# Side-chain replacements in a minibinder against bacterial Hsp90

The starting design is an 85-residue minibinder that rests two helices against the bacterial heat-shock protein Hsp90.

Target sequence: MEKRDLVIENVKAVIAAPSCCPELKEAAQHYLNVLNTAKEKKAGQKLVAELEEDVQAIETVLAFFSSPAGAKTFGAETAAALIKQAKKVIADGGKYCFCPACTAGKKILDLKETLL

Starting design: QEKEKERLKKALYLIYKMYKSMIYQFYYWSPSDEQFLNFREYVRDEFLKMLERLDLDSEQKEMVISYLKDLDRTFDELIEKRRNQ

Folding the sequences together gives this model.
Amino acid sequence: MEKRDLVIENVKAVIAAPSCCPELKEAAQHYLNVLNTAKEKKAGQKLVAELEEDVQAIETVLAFFSSPAGAKTFGAETAAALIKQAKKVIADGGKYCFCPACTAGKKILDLKETLL
Amino acid sequence: QEKEKERLKKALYLIYKMYKSMIYQFYYWSPSDEQFLNFREYVRDEFLKMLERLDLDSEQKEMVISYLKDLDRTFDELIEKRRNQ
């Protein structure tokens, strides 16, 4: 599969992600809307910039899940499950949050040279 | 100094973006509105600490207050969205 096709696949996944913020969804949708036009490169650059602002480091979310505020936000059972998943990401060598938007967003960032 | 002022403004913006992104992620994982609203109180407390502890000029204070207002609006919108589903 070509790198550009992989980028497009993950851009669609970002848009579909229930955890996607509106700014990222808008940048991702605009990129798709201007594919194969003169605007594609600039839209790709803007999408990369938005992703770099929105994709969370795994250590950031793990620290919150493990805190008293995390227990209050999620309850003990849900917080424990999130902690377990974050530790698995770290054990597997991952650097980024595992929510659907961050998972797809990280894959786009791995290929960011294709969009720049 | 204007260069240091612009660096702090960018840092405040990036902190705001981090919390806004976390609100959408944590909404996705929170089991109830009551528990999710505990995250709202945490975010409010973090922004109040910035206003209290950082040496911000009036423009920078307005930025932080404006960011907090937008984050509070974001919480309200997401809670309304869940209630309508």

On the binder's first helix, Tyr13, Lys17 and Lys20 face an acidic patch formed by target Glu23, Glu50, Glu53 and Asp54. Further along, binder Tyr24 and Tyr28 lie against target prolines, while Phe26 and Trp29 meet a hydrophobic surface around target Phe65 and Phe74. The second helix covers target Phe64, Lys72 and Thr73.

All structures and outcomes here are computed, and none has been checked by experiment. Each round alters the incumbent, meaning the best design so far.

## Round 1

Binder methionine 22, which rests on target Phe64, is changed to alanine. The variant's engagement with the target likely fades, so the incumbent stays.

Ala22 only grazes target Gln56, and binder Gln35 loses its packing against target Thr73. A methyl group is probably too small to fill the space that methionine occupies.

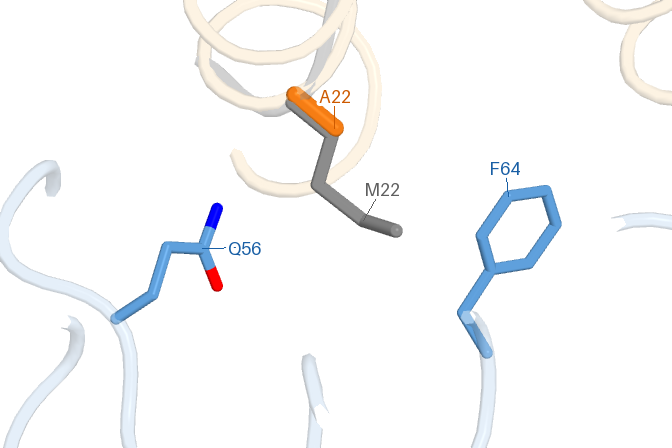
Methionine 22 to alanine near target Gln56 and Phe64, with the old side chain gray, the new one orange and target residues blue. Dashes in these pictures mark polar contacts in a single prediction; a bond that most other predictions lack is treated as absent in the text.

## Round 2

The replacements are tryptophan 29 to methionine and arginine 53 to tyrosine. Trp29 sits among target Phe65, Phe74, Leu82, Cys97, Phe98 and Cys99, while binder Arg53 has no lasting contact. With this pair, affinity is predicted to decrease, and neither is kept.

Met29 reaches the same residues except the cysteines, and Tyr53 finds no partner. A flexible chain may fill this pocket less well than a ring, though the replacements are not tested separately.

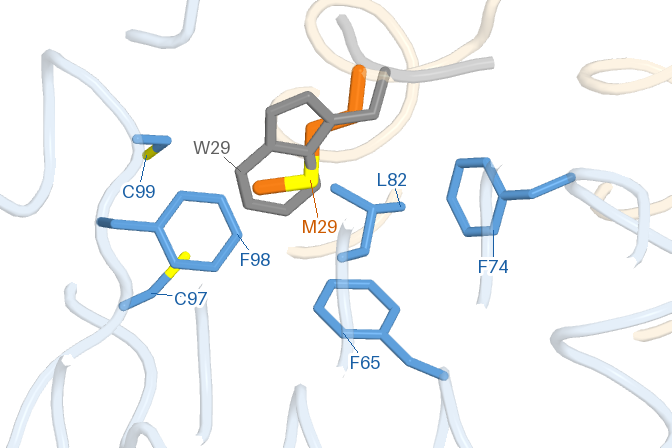
Tryptophan 29 to methionine among target Phe65, Phe74, Leu82 and Cys97 to Cys99.

## Round 3

This round changes tryptophan 29 to phenylalanine and serine 30 to glutamine. Trp29 fills the pocket just described, and Ser30 brushes target Thr73 and Phe74. The variant's predicted affinity is far lower than the incumbent's, and it is dropped.

No reliable bound structure emerges, so contacts cannot show which replacement is responsible.

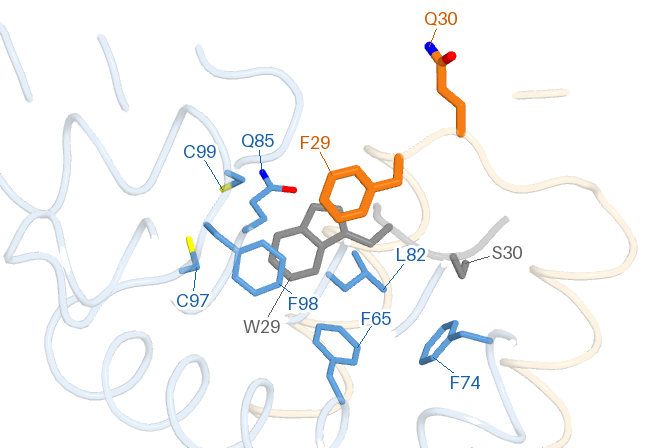
Tryptophan 29 to phenylalanine and serine 30 to glutamine, with target Phe65, Phe74, Leu82 and Phe98.

## Round 4

Binder methionine 18, whose backbone hydrogen-bonds to target Gln56, is changed to lysine. Once lysine is introduced, the modelled interaction strengthens, and this variant becomes the incumbent.

Lys18 keeps that bond, lies against target Glu53, and hydrogen-bonds to the backbone of target Glu52, Glu53 and Val55. Binder Ser21 settles against target Asp54, while Met22 leaves target Phe64. The gain plausibly comes from an amino group meeting backbone carbonyls in an acidic region.

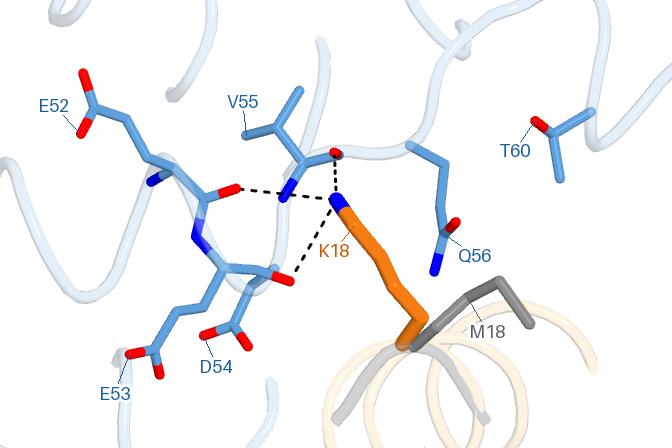
Methionine 18 to lysine beside target Glu52 to Gln56.

## Round 5

Binder arginine 40, which has no consistent target contact, is changed to methionine. Afterwards, the binder is expected to show a loss in affinity relative to the incumbent, so arginine stays.

Met40 has no partner either, and binder Lys17 loses its packing against target Glu53. The contacts at position 40 do not explain the result.

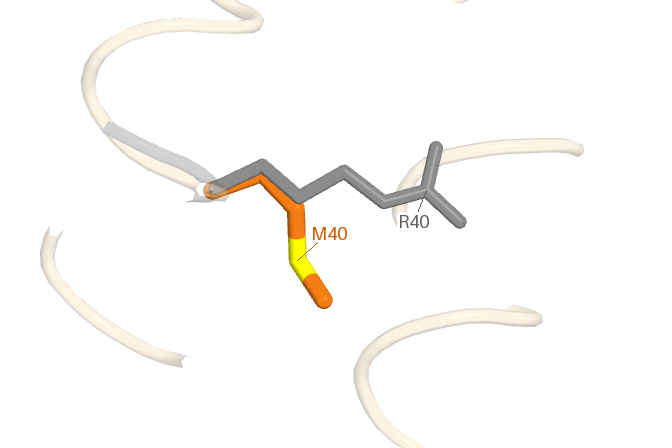
Arginine 40 to methionine, with no target residue near enough to draw.

## Round 6

Binder glutamine 35, which skims target Lys72 to Gly75, is changed to arginine. The variant's predicted engagement remains about steady, and the incumbent is retained.

Arg35 lies more closely against target Thr73, Phe74 and Gly75, but binder Lys18 loses its bond to the backbone of target Glu53. These shifts may offset each other.

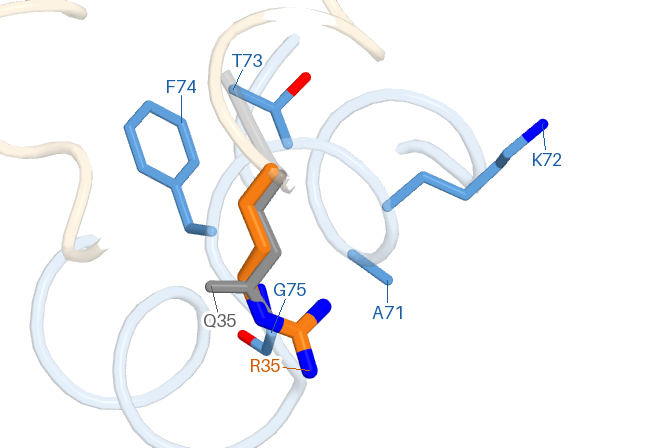
Glutamine 35 to arginine alongside target Ala71 to Gly75.

## Round 7

The replacements are tyrosine 13 to tryptophan and methionine 22 to glutamate. Tyr13 leans on target Glu53 and hydrogen-bonds to it, while Met22 lightly touches target Gln56. With both in place, affinity is expected to decrease, and the pair is discarded.

Trp13 keeps the packing without the hydrogen bond, and Glu22 only grazes target Gln56 and Thr60. Binder Lys18 loses its bonds to target Glu53, Val55 and Gln56. Both the missing bonds and a negative charge near the acidic patch could contribute.

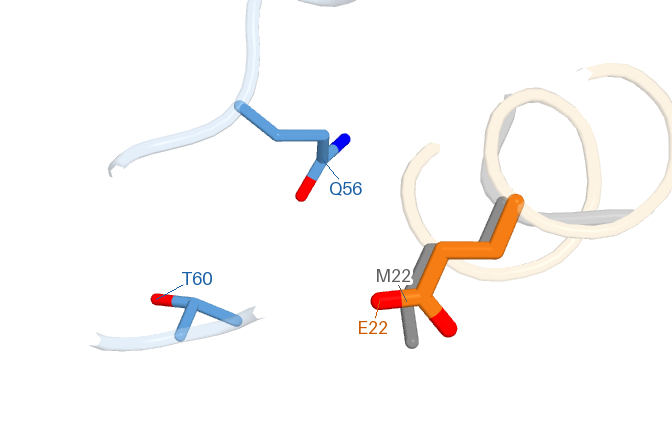
Methionine 22 to glutamate near target Gln56 and Thr60.

## Round 8

This round changes lysine 17 to tyrosine, lysine 18 to asparagine and proline 31 to tryptophan. Lys17 forms salt bridges with target Glu50, Glu53 and Asp54, Lys18 bonds to the nearby target backbone, and Pro31 rests on target Phe74. Computed affinity is far lower than that of the incumbent, which stays.

The variant cannot be placed on the target with confidence. Removing positive charge opposite the acidic patch is a plausible cause, but no replacement is isolated.

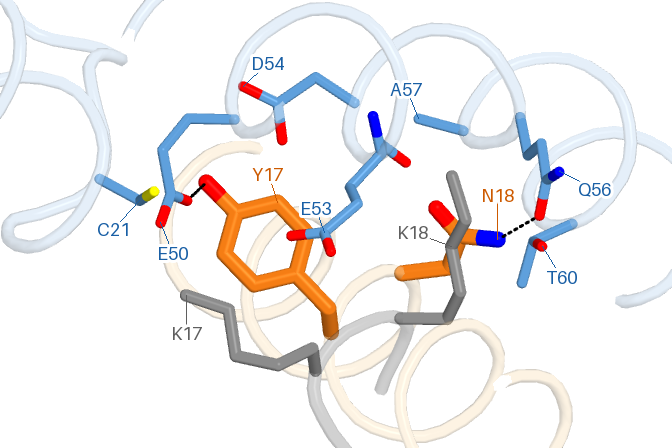
Lysine 17 to tyrosine and lysine 18 to asparagine, with target Glu50, Glu53, Asp54 and Gln56.

## Round 9

The replacements are tyrosine 13 to isoleucine, phenylalanine 26 to serine and glutamine 35 to methionine. Tyr13 bonds to target Glu53, Phe26 nestles among target Phe64, Phe65 and Phe74, and Gln35 skims target Lys72 to Gly75. Once these are introduced, the modelled interaction weakens greatly, and none is kept.

Ile13 loses touch with the target, Ser26 makes only glancing contact, and Met35 lies on target Thr73 and Gly75. Binder Lys17 also loses its salt bridge to target Asp54. Taking a ring out of the aromatic cluster probably contributes, alongside the losses at the acidic patch.

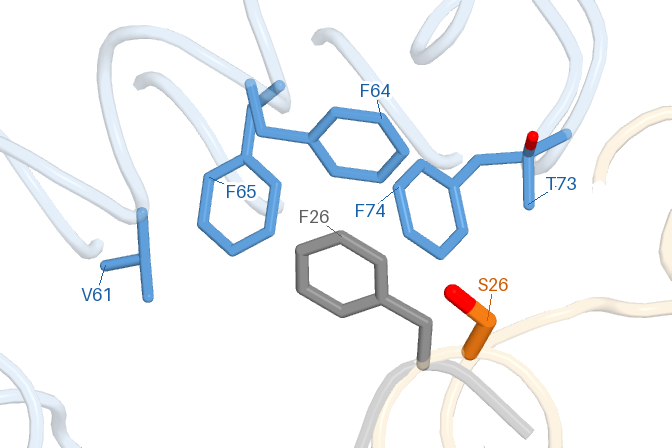
Phenylalanine 26 to serine among target Phe64, Phe65 and Phe74.

## Round 10

This round changes lysine 17 to tyrosine, tyrosine 28 to valine and asparagine 38 to glutamine. Lys17 pairs with the acidic patch, Tyr28 covers target Pro18, Ser19 and Pro100, and Asn38 bonds to the backbone of target Lys72. Afterwards, the binder is predicted to show a large loss in affinity, so the incumbent stands.

There is no dependable bound arrangement to inspect. Tyrosine at 17 is shared with round 8, which casts suspicion on it without clearing the other replacements.

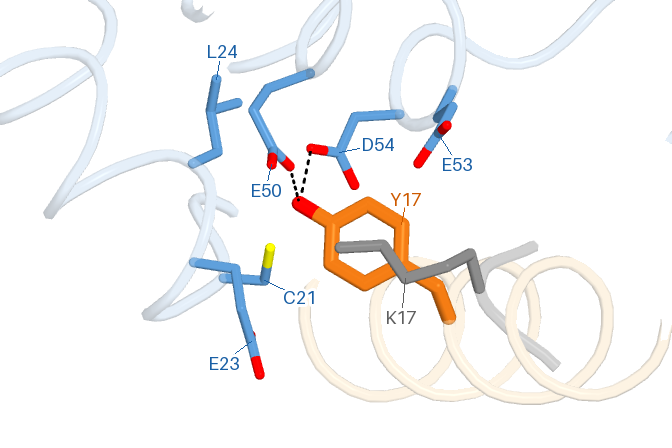
Lysine 17 to tyrosine facing target Glu23, Glu50, Glu53 and Asp54.

## Round 11

Binder phenylalanine 39, which presses against target Phe64 and Thr73, is changed to methionine. The variant's modelled engagement fades, and phenylalanine stays.

Met39 gives up that packing, although its backbone hydrogen-bonds to target Thr73 and binder Ser21 gains a bond to target Gln56. The flat ring seems to supply a fit that these bonds cannot make up for.

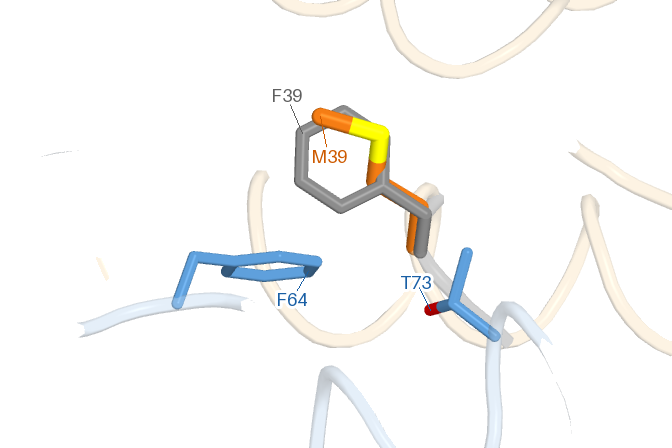
Phenylalanine 39 to methionine beside target Phe64 and Thr73.

## Round 12

Binder methionine 22, in light contact with target Gln56, is changed to leucine. With this replacement, affinity is expected to stay roughly put, and the incumbent is unchanged.

Leu22 sits more firmly against Gln56, while binder Lys18 loses its bond to the backbone of target Glu53. Taken with the alanine result, this suggests that the position suits a fairly large nonpolar side chain.

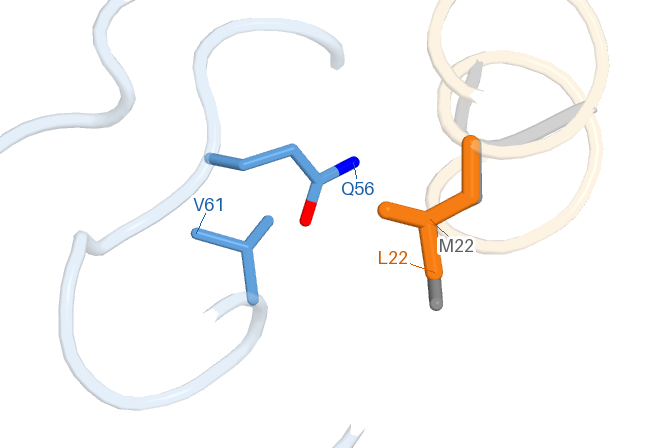
Methionine 22 to leucine near target Gln56 and Val61.

## Round 13

The replacements are tyrosine 13 to arginine, lysine 18 to histidine and methionine 22 to aspartate. Tyr13 bonds to target Glu53, Lys18 to the backbone around it, and Met22 brushes target Gln56. The variant's predicted affinity is much lower than the incumbent's, and it is set aside.

Arg13 forms a salt bridge with Glu53, and both His18 and Asp22 hydrogen-bond to Gln56. New polar contacts thus need not mean a better interface. They may be outweighed by the loss of the lysine's bonds or by an acid at position 22.

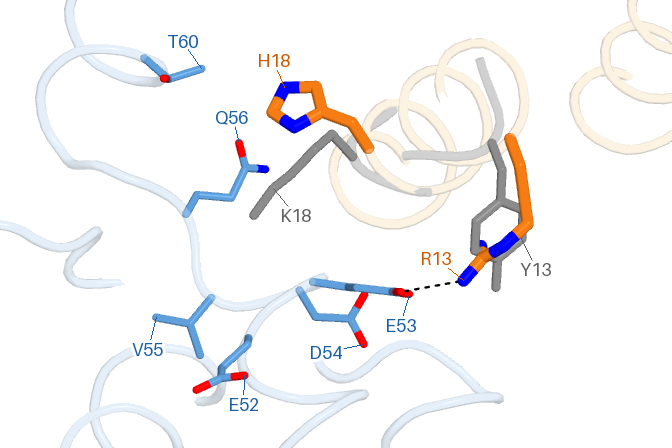
Lysine 18 to histidine and tyrosine 13 to arginine, with target Glu52 to Gln56.

## Round 14

This round changes tryptophan 29 to phenylalanine and phenylalanine 36 to tyrosine. Trp29 occupies the hydrophobic pocket, and Phe36 just reaches target Thr73. Once the pair is introduced, the predicted interaction strengthens, and both pass into the new incumbent.

Phe29 retains all the tryptophan's pocket partners, including the cysteines that methionine misses. Tyr36 still only grazes Thr73, and binder Gln25 gains packing and a hydrogen bond with target Gln56. The smaller ring apparently suffices, though neither replacement can be credited alone. The result in round 3 may therefore reflect Gln30 or the different surrounding sequence.

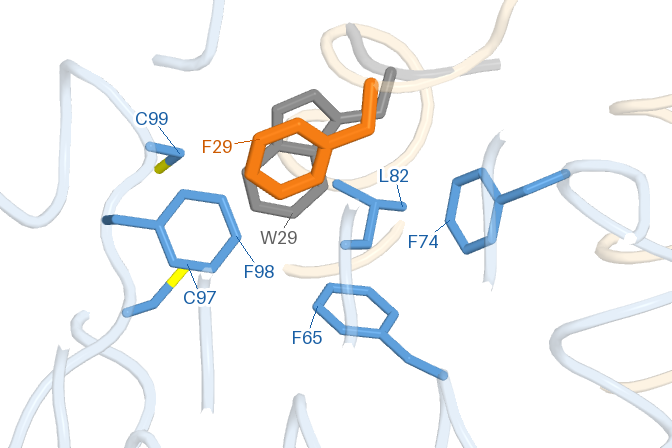
Tryptophan 29 to phenylalanine among target Phe65, Phe74, Leu82 and Cys97 to Cys99.

## Round 15

The replacements are lysine 18 to methionine, proline 31 to lysine and glutamine 35 to arginine. Lys18 now bonds to target Glu53, Val55 and Gln56, Pro31 rests on target Phe74 and Thr78, and Gln35 skims target Ala71 to Gly75. Afterwards, the binder is expected to show a gain in affinity, and it becomes the incumbent.

Met18 keeps only its backbone bond to Gln56, Lys31 has no stable contact, and Arg35 lies on Gly75. Binder Ser30 now meets target Phe74, Tyr36 bonds backbone to backbone with target Thr73, and Lys17 regains a salt bridge to target Glu53, although binder Gln25 loses hydrogen bonds.

Arg35 alone was about neutral, and lysine earlier outperformed methionine at 18. The gain may therefore come from the combination reseating the binder's loop region.

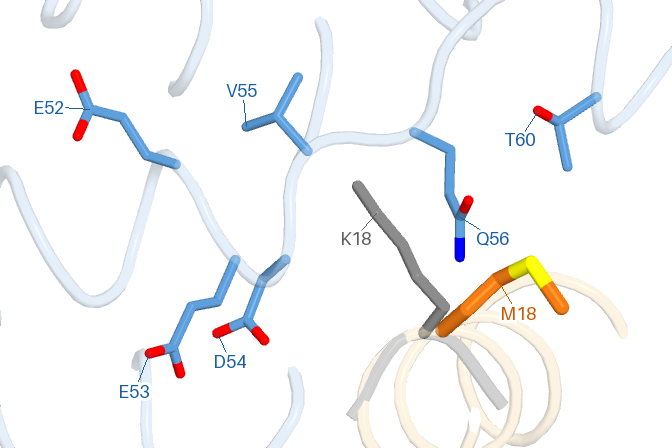
Lysine 18 to methionine beside target Glu52 to Gln56.

## Round 16

Binder tyrosine 13, tyrosine 24 and phenylalanine 26 are each changed to isoleucine. Tyr13 bonds to target Glu53, Tyr24 covers target Cys21 and Pro22, and Phe26 joins the target's phenylalanine cluster. The variant's predicted engagement fades sharply, and the incumbent stays.

No trustworthy complex is obtained. Isoleucine probably cannot match the reach of these rings, and its branching is less favorable in a helix, but the individual effects are unknown.

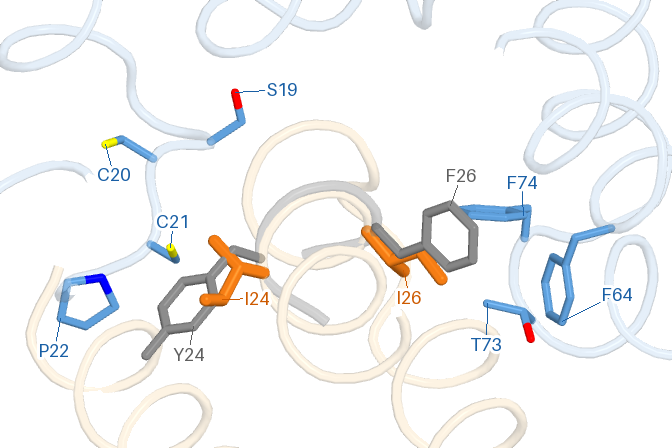
Tyrosine 24 and phenylalanine 26 to isoleucine, overlaid on the earlier design's pose near target Cys21, Pro22, Phe64 and Phe74.

## Round 17

This round changes lysine 17 to tyrosine and tyrosine 24 to tryptophan. Lys17 bridges to target Glu50, Glu53 and Asp54, and Tyr24 lies on target Cys21 and Pro22. With this pair, affinity is predicted to fall steeply, and neither is kept.

The binder's placement is uncertain, as in every variant carrying Tyr17. This points to the lost salt bridges, although that replacement is never made alone.

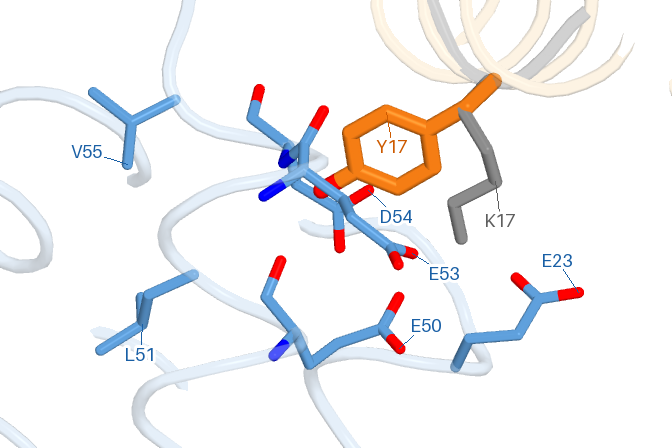
Lysine 17 to tyrosine, overlaid on the earlier design's pose near target Glu50, Glu53 and Asp54.

## Round 18

Binder serine 21, which sits against target Asp54 and bonds to its backbone, is changed to tyrosine. Computed affinity is far lower than the incumbent's, so serine stays.

Tyr21 contacts target Cys21, Glu53 and Asp54 and hydrogen-bonds to Glu50 and Asp54. However, binder Met18 loses its bond to target Gln56, Gln25 its packing there, and Ser30 its packing against target Phe74. The bulky ring probably props the helix away from the surface.

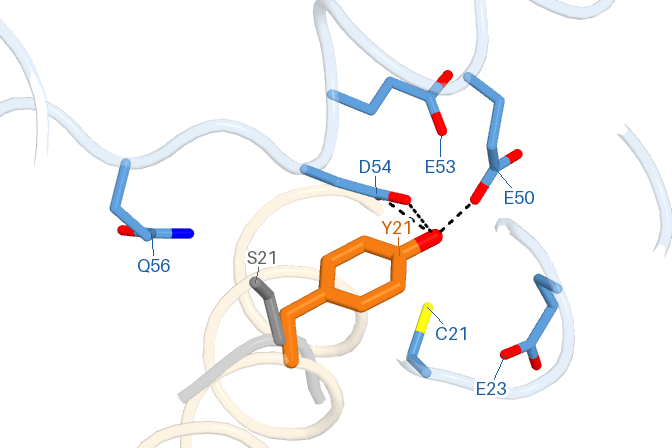
Serine 21 to tyrosine among target Cys21, Glu50, Glu53 and Asp54.

## The final design

The best design is the incumbent from round 15, which has a confidently modelled interface and is predicted to bind far better than the start. It carries Phe29, Lys31, Arg35 and Tyr36, with position 18 back at methionine.

Final design: QEKEKERLKKALYLIYKMYKSMIYQFYYFSKSDERYLNFREYVRDEFLKMLERLDLDSEQKEMVISYLKDLDRTFDELIEKRRNQ

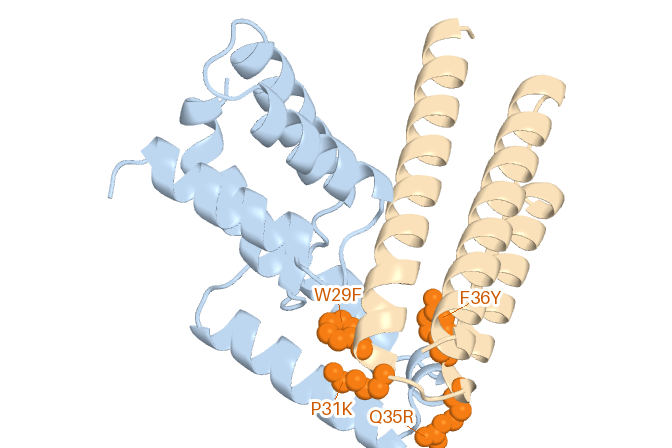
The final complex, with the target pale blue, the binder pale orange and side chains that differ from the start as orange spheres.

## What this target wants

At the target's hydrophobic surface, the predictions favor aromatic rings at binder positions 26, 29 and 39. The evidence is most direct for Phe39, which is tested alone. Position 29 can hold tryptophan or phenylalanine, depending on the surrounding sequence. Binder Tyr24 and Tyr28 cover target prolines and appear worth keeping, though they are only changed in combinations.

At the acidic patch, the predictions favor binder Lys17 for salt bridges, Tyr13 for packing and a hydrogen bond, and a small serine at 21. Position 22 suits methionine or leucine, and position 18 lysine or methionine according to context. Lys31, Arg35 and Tyr36 are favored only as parts of combinations.

The predictions argue against bulk at 21, alanine or an acid at 22, tyrosine at 17, and trading interface rings for nonaromatic side chains. Added contacts at one position count for little when they come at the expense of the fit along the rest of the helix.